Client: A glutamate on one helix of my target, a bacterial immunity protein, faces several residues of my nanobody.

The target: MSEANFANKVERAFVQLIEERAESRFKKGEFAAKLWPEMSPKAAASRWTSIRTKASNTGKPQSVSVADAQRMAEVIGKELSYLLAVAAERASGQK

The starting nanobody, numbered sequentially rather than by an antibody scheme: QVQLQESGGGLVQAGGSLRLSCAASGNTLIVDSRGWYRQAPGKEREFVAAILRNGRTAYADSVKGRFTISRDNAKNTVYLQMNSLKPEDTAVYYCASLEEKYWGQGTQVTVSS

Structure prediction before any mutation:
């Protein structure tokens, strides 16, 4: 399995982990609004959906920037290093 | 059916060192990746360090360069070496599985100024 393939698995595992942690703590739409408070709630929710599943214009998941990963960690209330460690473990196929 | 047991806590002067141990018994494969967490009085529990199945490690920013997590697979034991201890490191330290499903009972670390 190529290194690029593992990197994609880590990103998708990270997004799934964030989704799980956000669902336990926030009402629908609340998490995205906290990530991007300068956006309308509808625009923020759409951006979060594009990252979680797929962007409507490309049919592919939108990439997660380092800045957004840090925002997600801050809103979740966890160290980014911890969340990345969990994502890497999941991506290694140990499930 | 897994048990995690911390040991090695105690009272130490600022600048000193302590080594914590987290021994696993029972179904130890489900806790071969483990982490250390800590909770100071009146504060939320926070992540300190983790070690993955493949041996990679992760640390909270507040402990990088001072704390080292390691593992002895033969003993099913994970260690936290804590150097250059500060009064703000005072807390109950917990060992837990990586995803926080299984927890030990905690060991107190007190760093005097």
């Amino acid at each position: 399995m190529s290194e690029a393939n593992f990197a994609n698995k880590v990103e998708r595992a990270f997004v799934q982990l964030i989704e799980e942690r956000a669902e336990s703590r926030f009402k629908k739409g609340e998490f995205a609004a906290k990530l991007w408070p300068e956006m309308s709630p509808k625009a923020a929710a759409s951006r979060w959906t594009s990252i979680r599943t797929k962007a409507s214009n490309t049919g592919k998941p939108q990439s997660v920037s380092v800045a957004d990963a840090q925002r997600m960690a801050e809103v979740i209330g966890k160290e980014l290093s911890y969340l990345l460690a969990v994502a890497a473990e999941r991506a290694s196929g140990q499930k | 059916q897994v048990q995690l047991q911390e040991s090695g806590g105690g009272l130490v002067q600022a600048g000193g060192s302590l080594r914590l141990s987290c021994a696993a018994s029972g179904n130890t494969l489900i806790v071969d990746s483990r982490g250390w967490y800590r909770q100071a009085p009146g504060k939320e529990r926070e992540f300190v360090a983790a070690i993955l199945r493949n041996g990679r490690t992760a640390y909270a920013d507040s402990v990088k360069g001072r704390f080292t997590i390691s593992r002895d697979n033969a003993k099913n034991t994970v260690y936290l070496q804590m150097n250059s201890l500060k009064p703000e490191d005072t807390a109950v330290y917990y060992c837990a599985s990586l995803e926080e499903k299984y927890w030990g009972q905690g060991t107190q670390v007190t760093v005097s100024s």

Consultant: That is the target's E89, on the same helix as its Y82, A85 and V86. Every structure and outcome we discuss is computed, and none is measured.

Client: The first trial is E100Q in the binder's CDR3. E100 forms salt bridges with the target's R21 and K78 and rests against its Y82. Would the swap strengthen the predicted grip?

Consultant: No, predicted binding stays roughly where it was. Q100 trades those contacts for a hydrogen bond to Y82, so the charge seems dispensable. We keep E100.

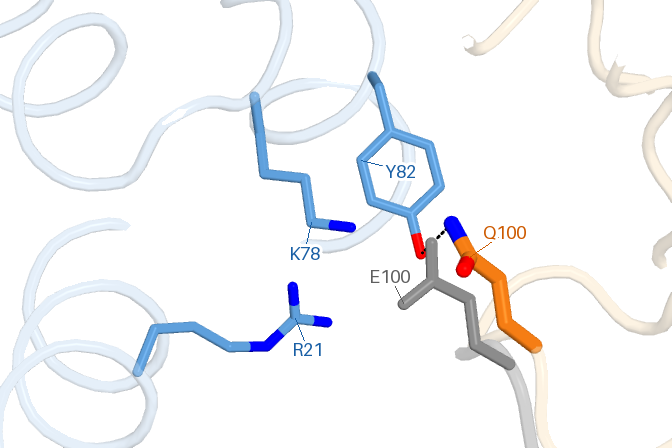
E100Q near the target's R21, K78 and Y82, with the old side chain gray, the new one orange and target residues blue. Each close-up shows one of several predicted models, with close polar atoms joined by dashes; the text goes by what most predictions agree on, which may be fewer bonds.

Client: The binder's L98, also in CDR3, lies against the target's V86 and E89, and its backbone hydrogen-bonds to Y82. Will the modelled hold be looser after L98G?

Consultant: Yes, far looser, with no reliable predicted placement. Glycine probably leaves a hollow where leucine covered the helix, and may slacken the loop.

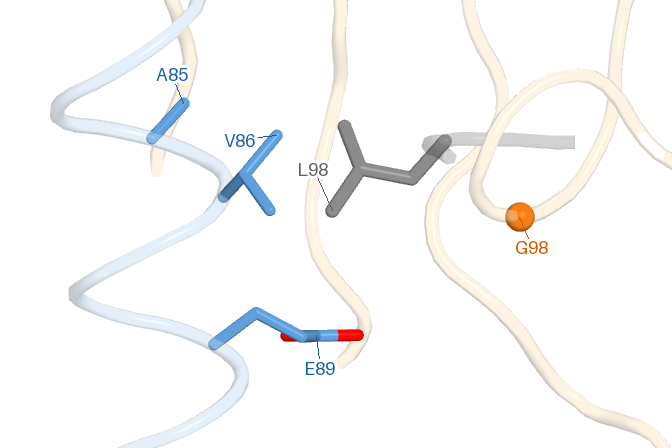
L98G overlaid on the earlier pose, with the target's A85, V86 and E89.

Client: The binder's L52 in CDR2 touches the target's A85 and E89, and its Y59 makes a backbone hydrogen bond to S81. Does combining L52V, Y59F, L98I and E100S improve predicted recognition?

Consultant: No, predicted recognition worsens sharply, and the binder finds no convincing position. Valine and isoleucine branch close to the backbone and may fit differently from leucine, but no single swap can be blamed.

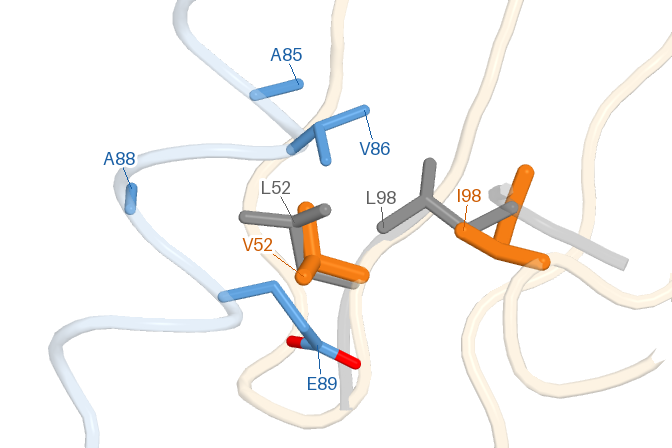
L98I and L52V overlaid on the earlier pose, with the target's A85, V86, A88 and E89.

Client: Say whether Y59G alone, at the binder residue bonded to the target's S81, raises predicted binding.

Consultant: It doesn't; predicted binding is flat. G59 only grazes S81, and the binder's E46 replaces its D61 near the target's like-charged E79. The ring apparently contributes little, though we retain Y59.

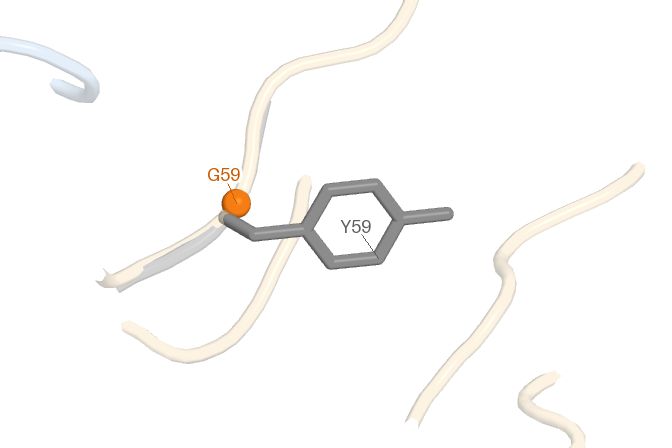
Y59G, with no target residue close enough to draw.

Client: The binder's S33 in CDR1 hydrogen-bonds to the target's E89. Is S33K, together with L52I, Y59L and L98Y, bad news for predicted binding?

Consultant: Yes, very bad news: no dependable complex is predicted. Lysine might seem a natural partner for E89, but it or the tyrosine could crowd the helix. This trial cannot separate the four swaps.

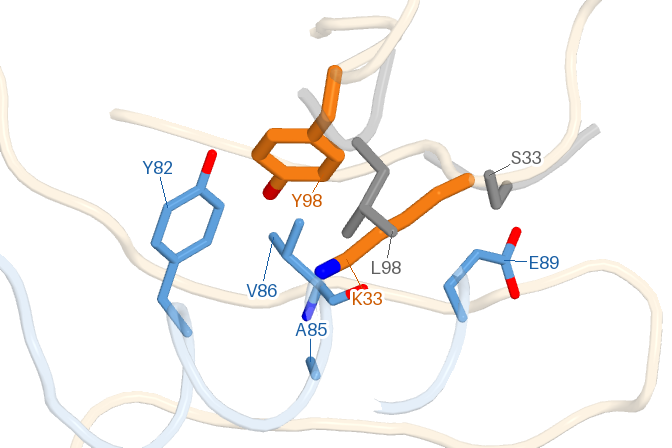
L98Y and S33K overlaid on the earlier pose, with the target's Y82, A85, V86 and E89.

Client: The binder's R53 in CDR2 meets the target's E89 through packing, a salt bridge and a backbone hydrogen bond. What does R53P do to the complex's computed strength?

Consultant: It weakens it greatly in the prediction, leaving the docking uncertain. Proline has no backbone NH to donate and restricts the chain, so it may distort the loop beside E89.

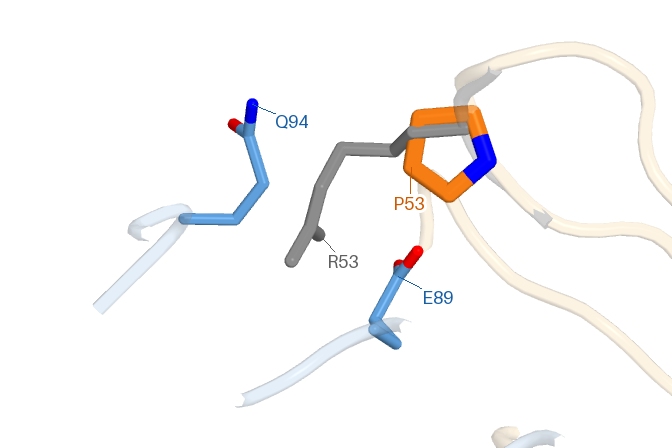
R53P overlaid on the earlier pose, with the target's E89 and Q94.

Client: Would L52N, replacing the binder's leucine against the target's A85 and E89, strengthen the predicted grip?

Consultant: No, the predicted grip is far weaker, with no settled arrangement. A polar amide is probably a poor partner for the methyl group of A85.

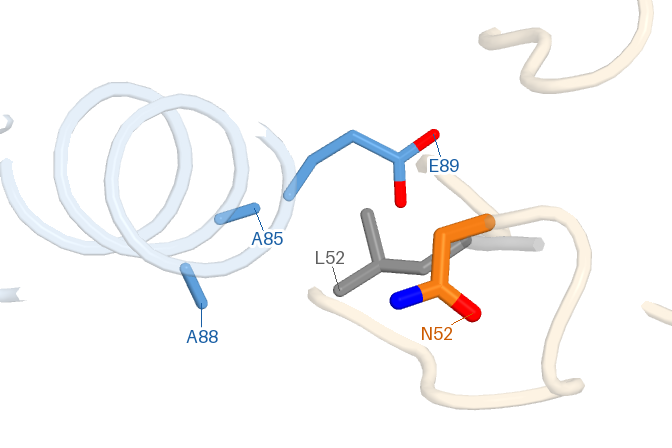
L52N overlaid on the earlier pose, with the target's A85, A88 and E89.

Client: Next come L29R, I30L and D32N in CDR1, with T57I in CDR2, all at binder positions lacking steady target contact. Will the modelled hold be looser?

Consultant: No, it is predicted to be about equally tight. The new residues also stay clear of the target, which likely explains it, although the binder's R53 loses its backbone bond to E89. The starting sequence remains the best design so far.

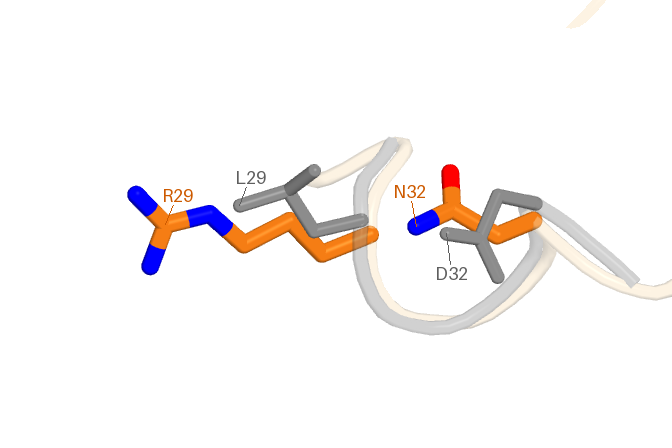
D32N and L29R, with no target residue close enough to draw.

Client: Does L52I on its own, at the binder position facing the target's A85 and E89, improve predicted recognition?

Consultant: Yes, predicted recognition improves. I52 keeps both contacts and adds the target's A88, while the binder's framework Y37 slips away from Y82. Isoleucine's shape seems to suit the two alanines better. This becomes the best design so far.

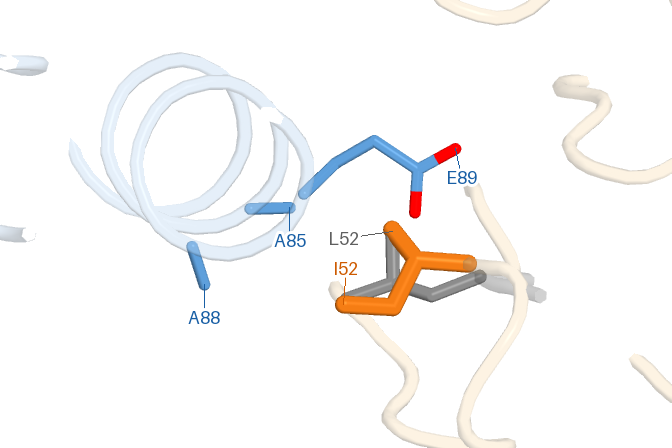
L52I with the target's A85, A88 and E89.

Client: The binder's R56 in CDR2 only brushes the target's A88. Say whether R56M raises predicted binding.

Consultant: It does, in the model. M56 settles against both A85 and A88, plausibly because a flexible, uncharged chain suits that nonpolar patch. We carry it forward with I52.

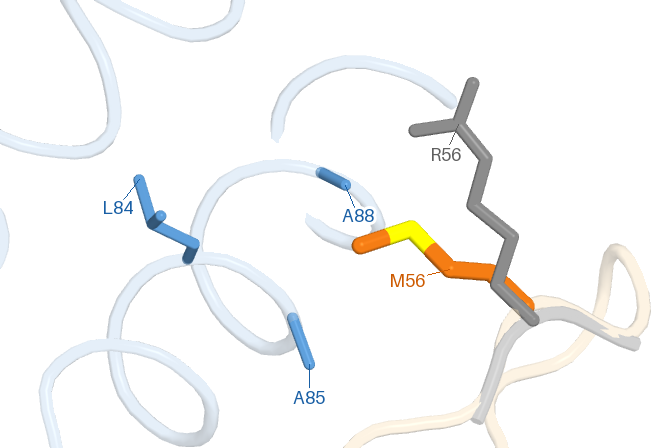
R56M with the target's L84, A85 and A88.

Client: The binder's A58 touches the target's S81, and its E99 touches V86 and forms a salt bridge with R90. Are A58Q, L98N, E99L and E100L together bad news for predicted binding?

Consultant: Yes, predicted binding falls steeply, and the binder cannot be placed with confidence. The set removes two acids facing basic residues, makes position 98 polar and enlarges position 58. Any of these could contribute.

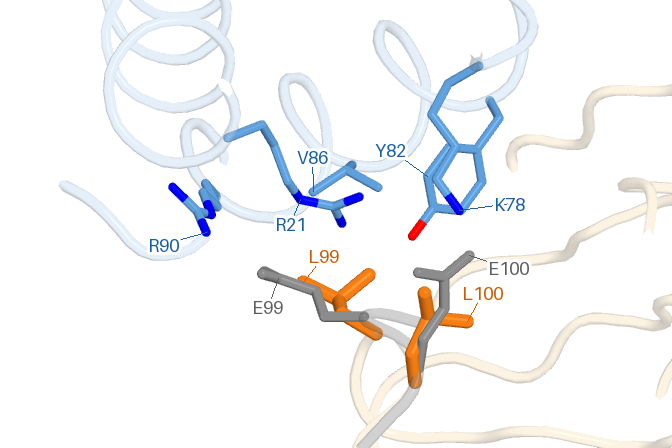
E99L and E100L overlaid on the earlier pose, with the target's R21, K78, Y82, V86 and R90.

Client: The binder's L29 and D32 make no lasting contact, while its S33 and R53 both bond to the target's E89. What do L29E, D32K, S33A and R53S do to the complex's computed strength?

Consultant: They strengthen it in the prediction. A33 rests against E89, and S53 hydrogen-bonds to it through both backbone and side chain. E29 and K32 stay off the target, and the binder's E100 loses its bridge to R21. Small residues may fit around E89 more comfortably, but credit belongs to the group. All four join the best design so far.

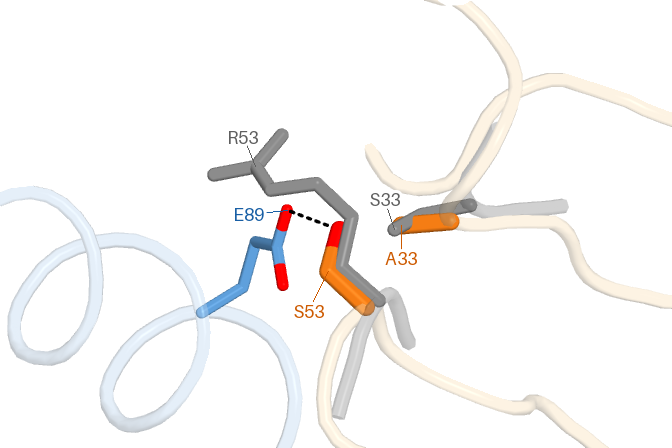
R53S and S33A with the target's E89.

Client: Would L98Q, replacing the binder's leucine at the target's Y82, V86 and E89, strengthen the predicted grip?

Consultant: No, the predicted grip weakens greatly, and no trustworthy pose emerges. Glutamine has comparable bulk, so filling the space seems insufficient without nonpolar character.

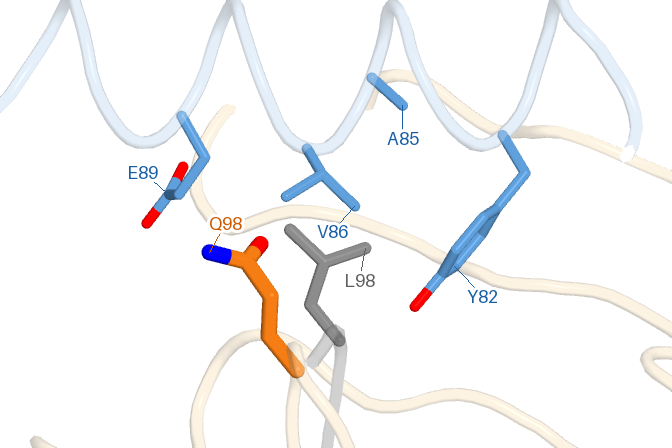
L98Q with the target's Y82, A85, V86 and E89.

Client: Will the modelled hold be looser if that same leucine is swapped by L98R?

Consultant: Yes, much looser, with the predicted placement again in doubt. Arginine could in principle pair with the target's E89, but putting a long, charged chain against V86 probably costs more.

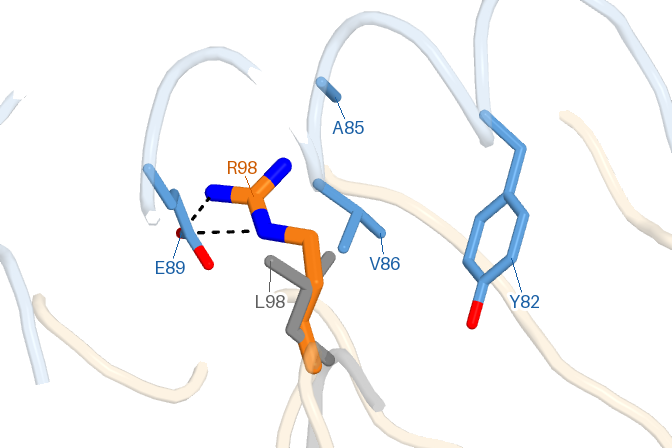
L98R with the target's Y82, A85, V86 and E89.

Client: The binder's A33 sits against the target's E89. Does A33H improve predicted recognition?

Consultant: No, predicted recognition worsens severely, without a well-defined complex. Both serine and alanine fit here, so the ring is likely too large.

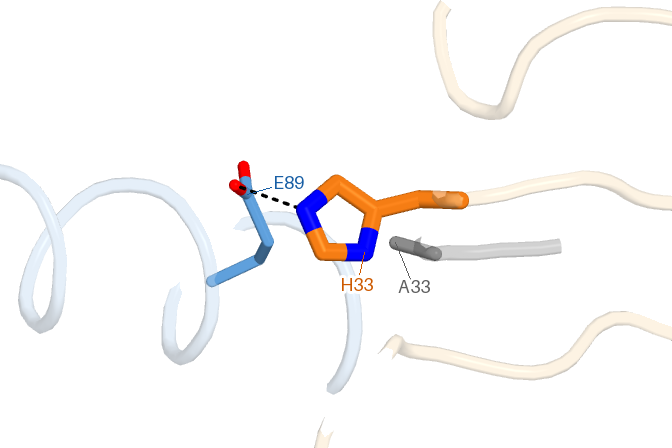
A33H with the target's E89.

Client: Say whether A58N, at the binder's alanine beside the target's S81, raises predicted binding.

Consultant: It doesn't; predicted binding is far lower. N58 touches A85 instead, and the binder's M56 loses A88. The binder's F47 gains S81 and its L98 gains A85, but its E46 approaches the target's like-charged E79. The larger side chain may nudge the binder into a poorer seat.

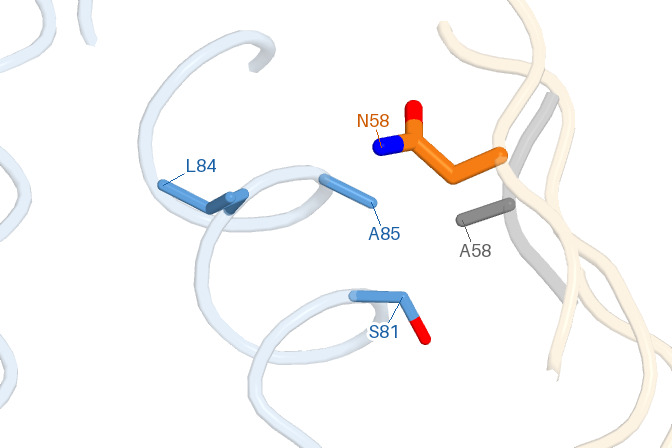
A58N with the target's S81, L84 and A85.

Client: Which design comes out best overall?

Consultant: The one carrying L29E, D32K, S33A, L52I, R53S and R56M. It is predicted to bind far better than the start, with moderate confidence in its interface.

Its sequence: QVQLQESGGGLVQAGGSLRLSCAASGNTEIVKARGWYRQAPGKEREFVAAIISNGMTAYADSVKGRFTISRDNAKNTVYLQMNSLKPEDTAVYYCASLEEKYWGQGTQVTVSS

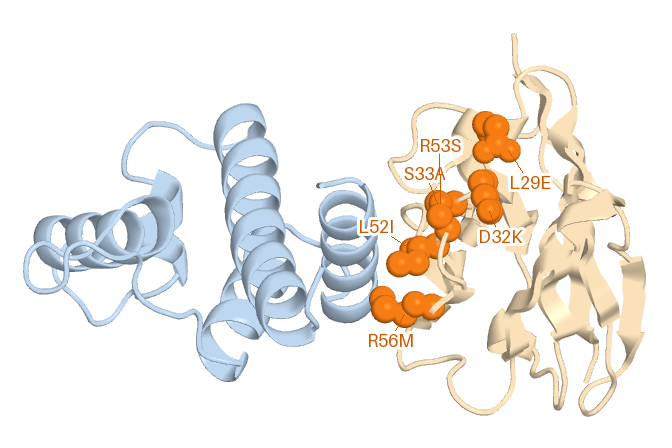
The final complex, with the target pale blue, the binder pale orange and side chains that differ from the start as orange spheres.

Client: What does this target want from a binder?

Consultant: The predictions favor nonpolar cover for its helix: binder I52 and M56 over the target's A85 and A88, and L98 against V86 and E89, with its backbone bonded to Y82. Around E89, they favor small residues such as A33 and S53, though those two arrive only as part of a group. Binder A58 appears best left small beside S81.

The framework's Y37 and F47 flank the target's Y82, and E99 pairs with R90, but no trial isolates them. The binder's Y59 ring and E100 charge look optional. The predictions argue against glycine or polar side chains at binder position 98, asparagine at 52 or 58, proline at 53 and bulk at 33.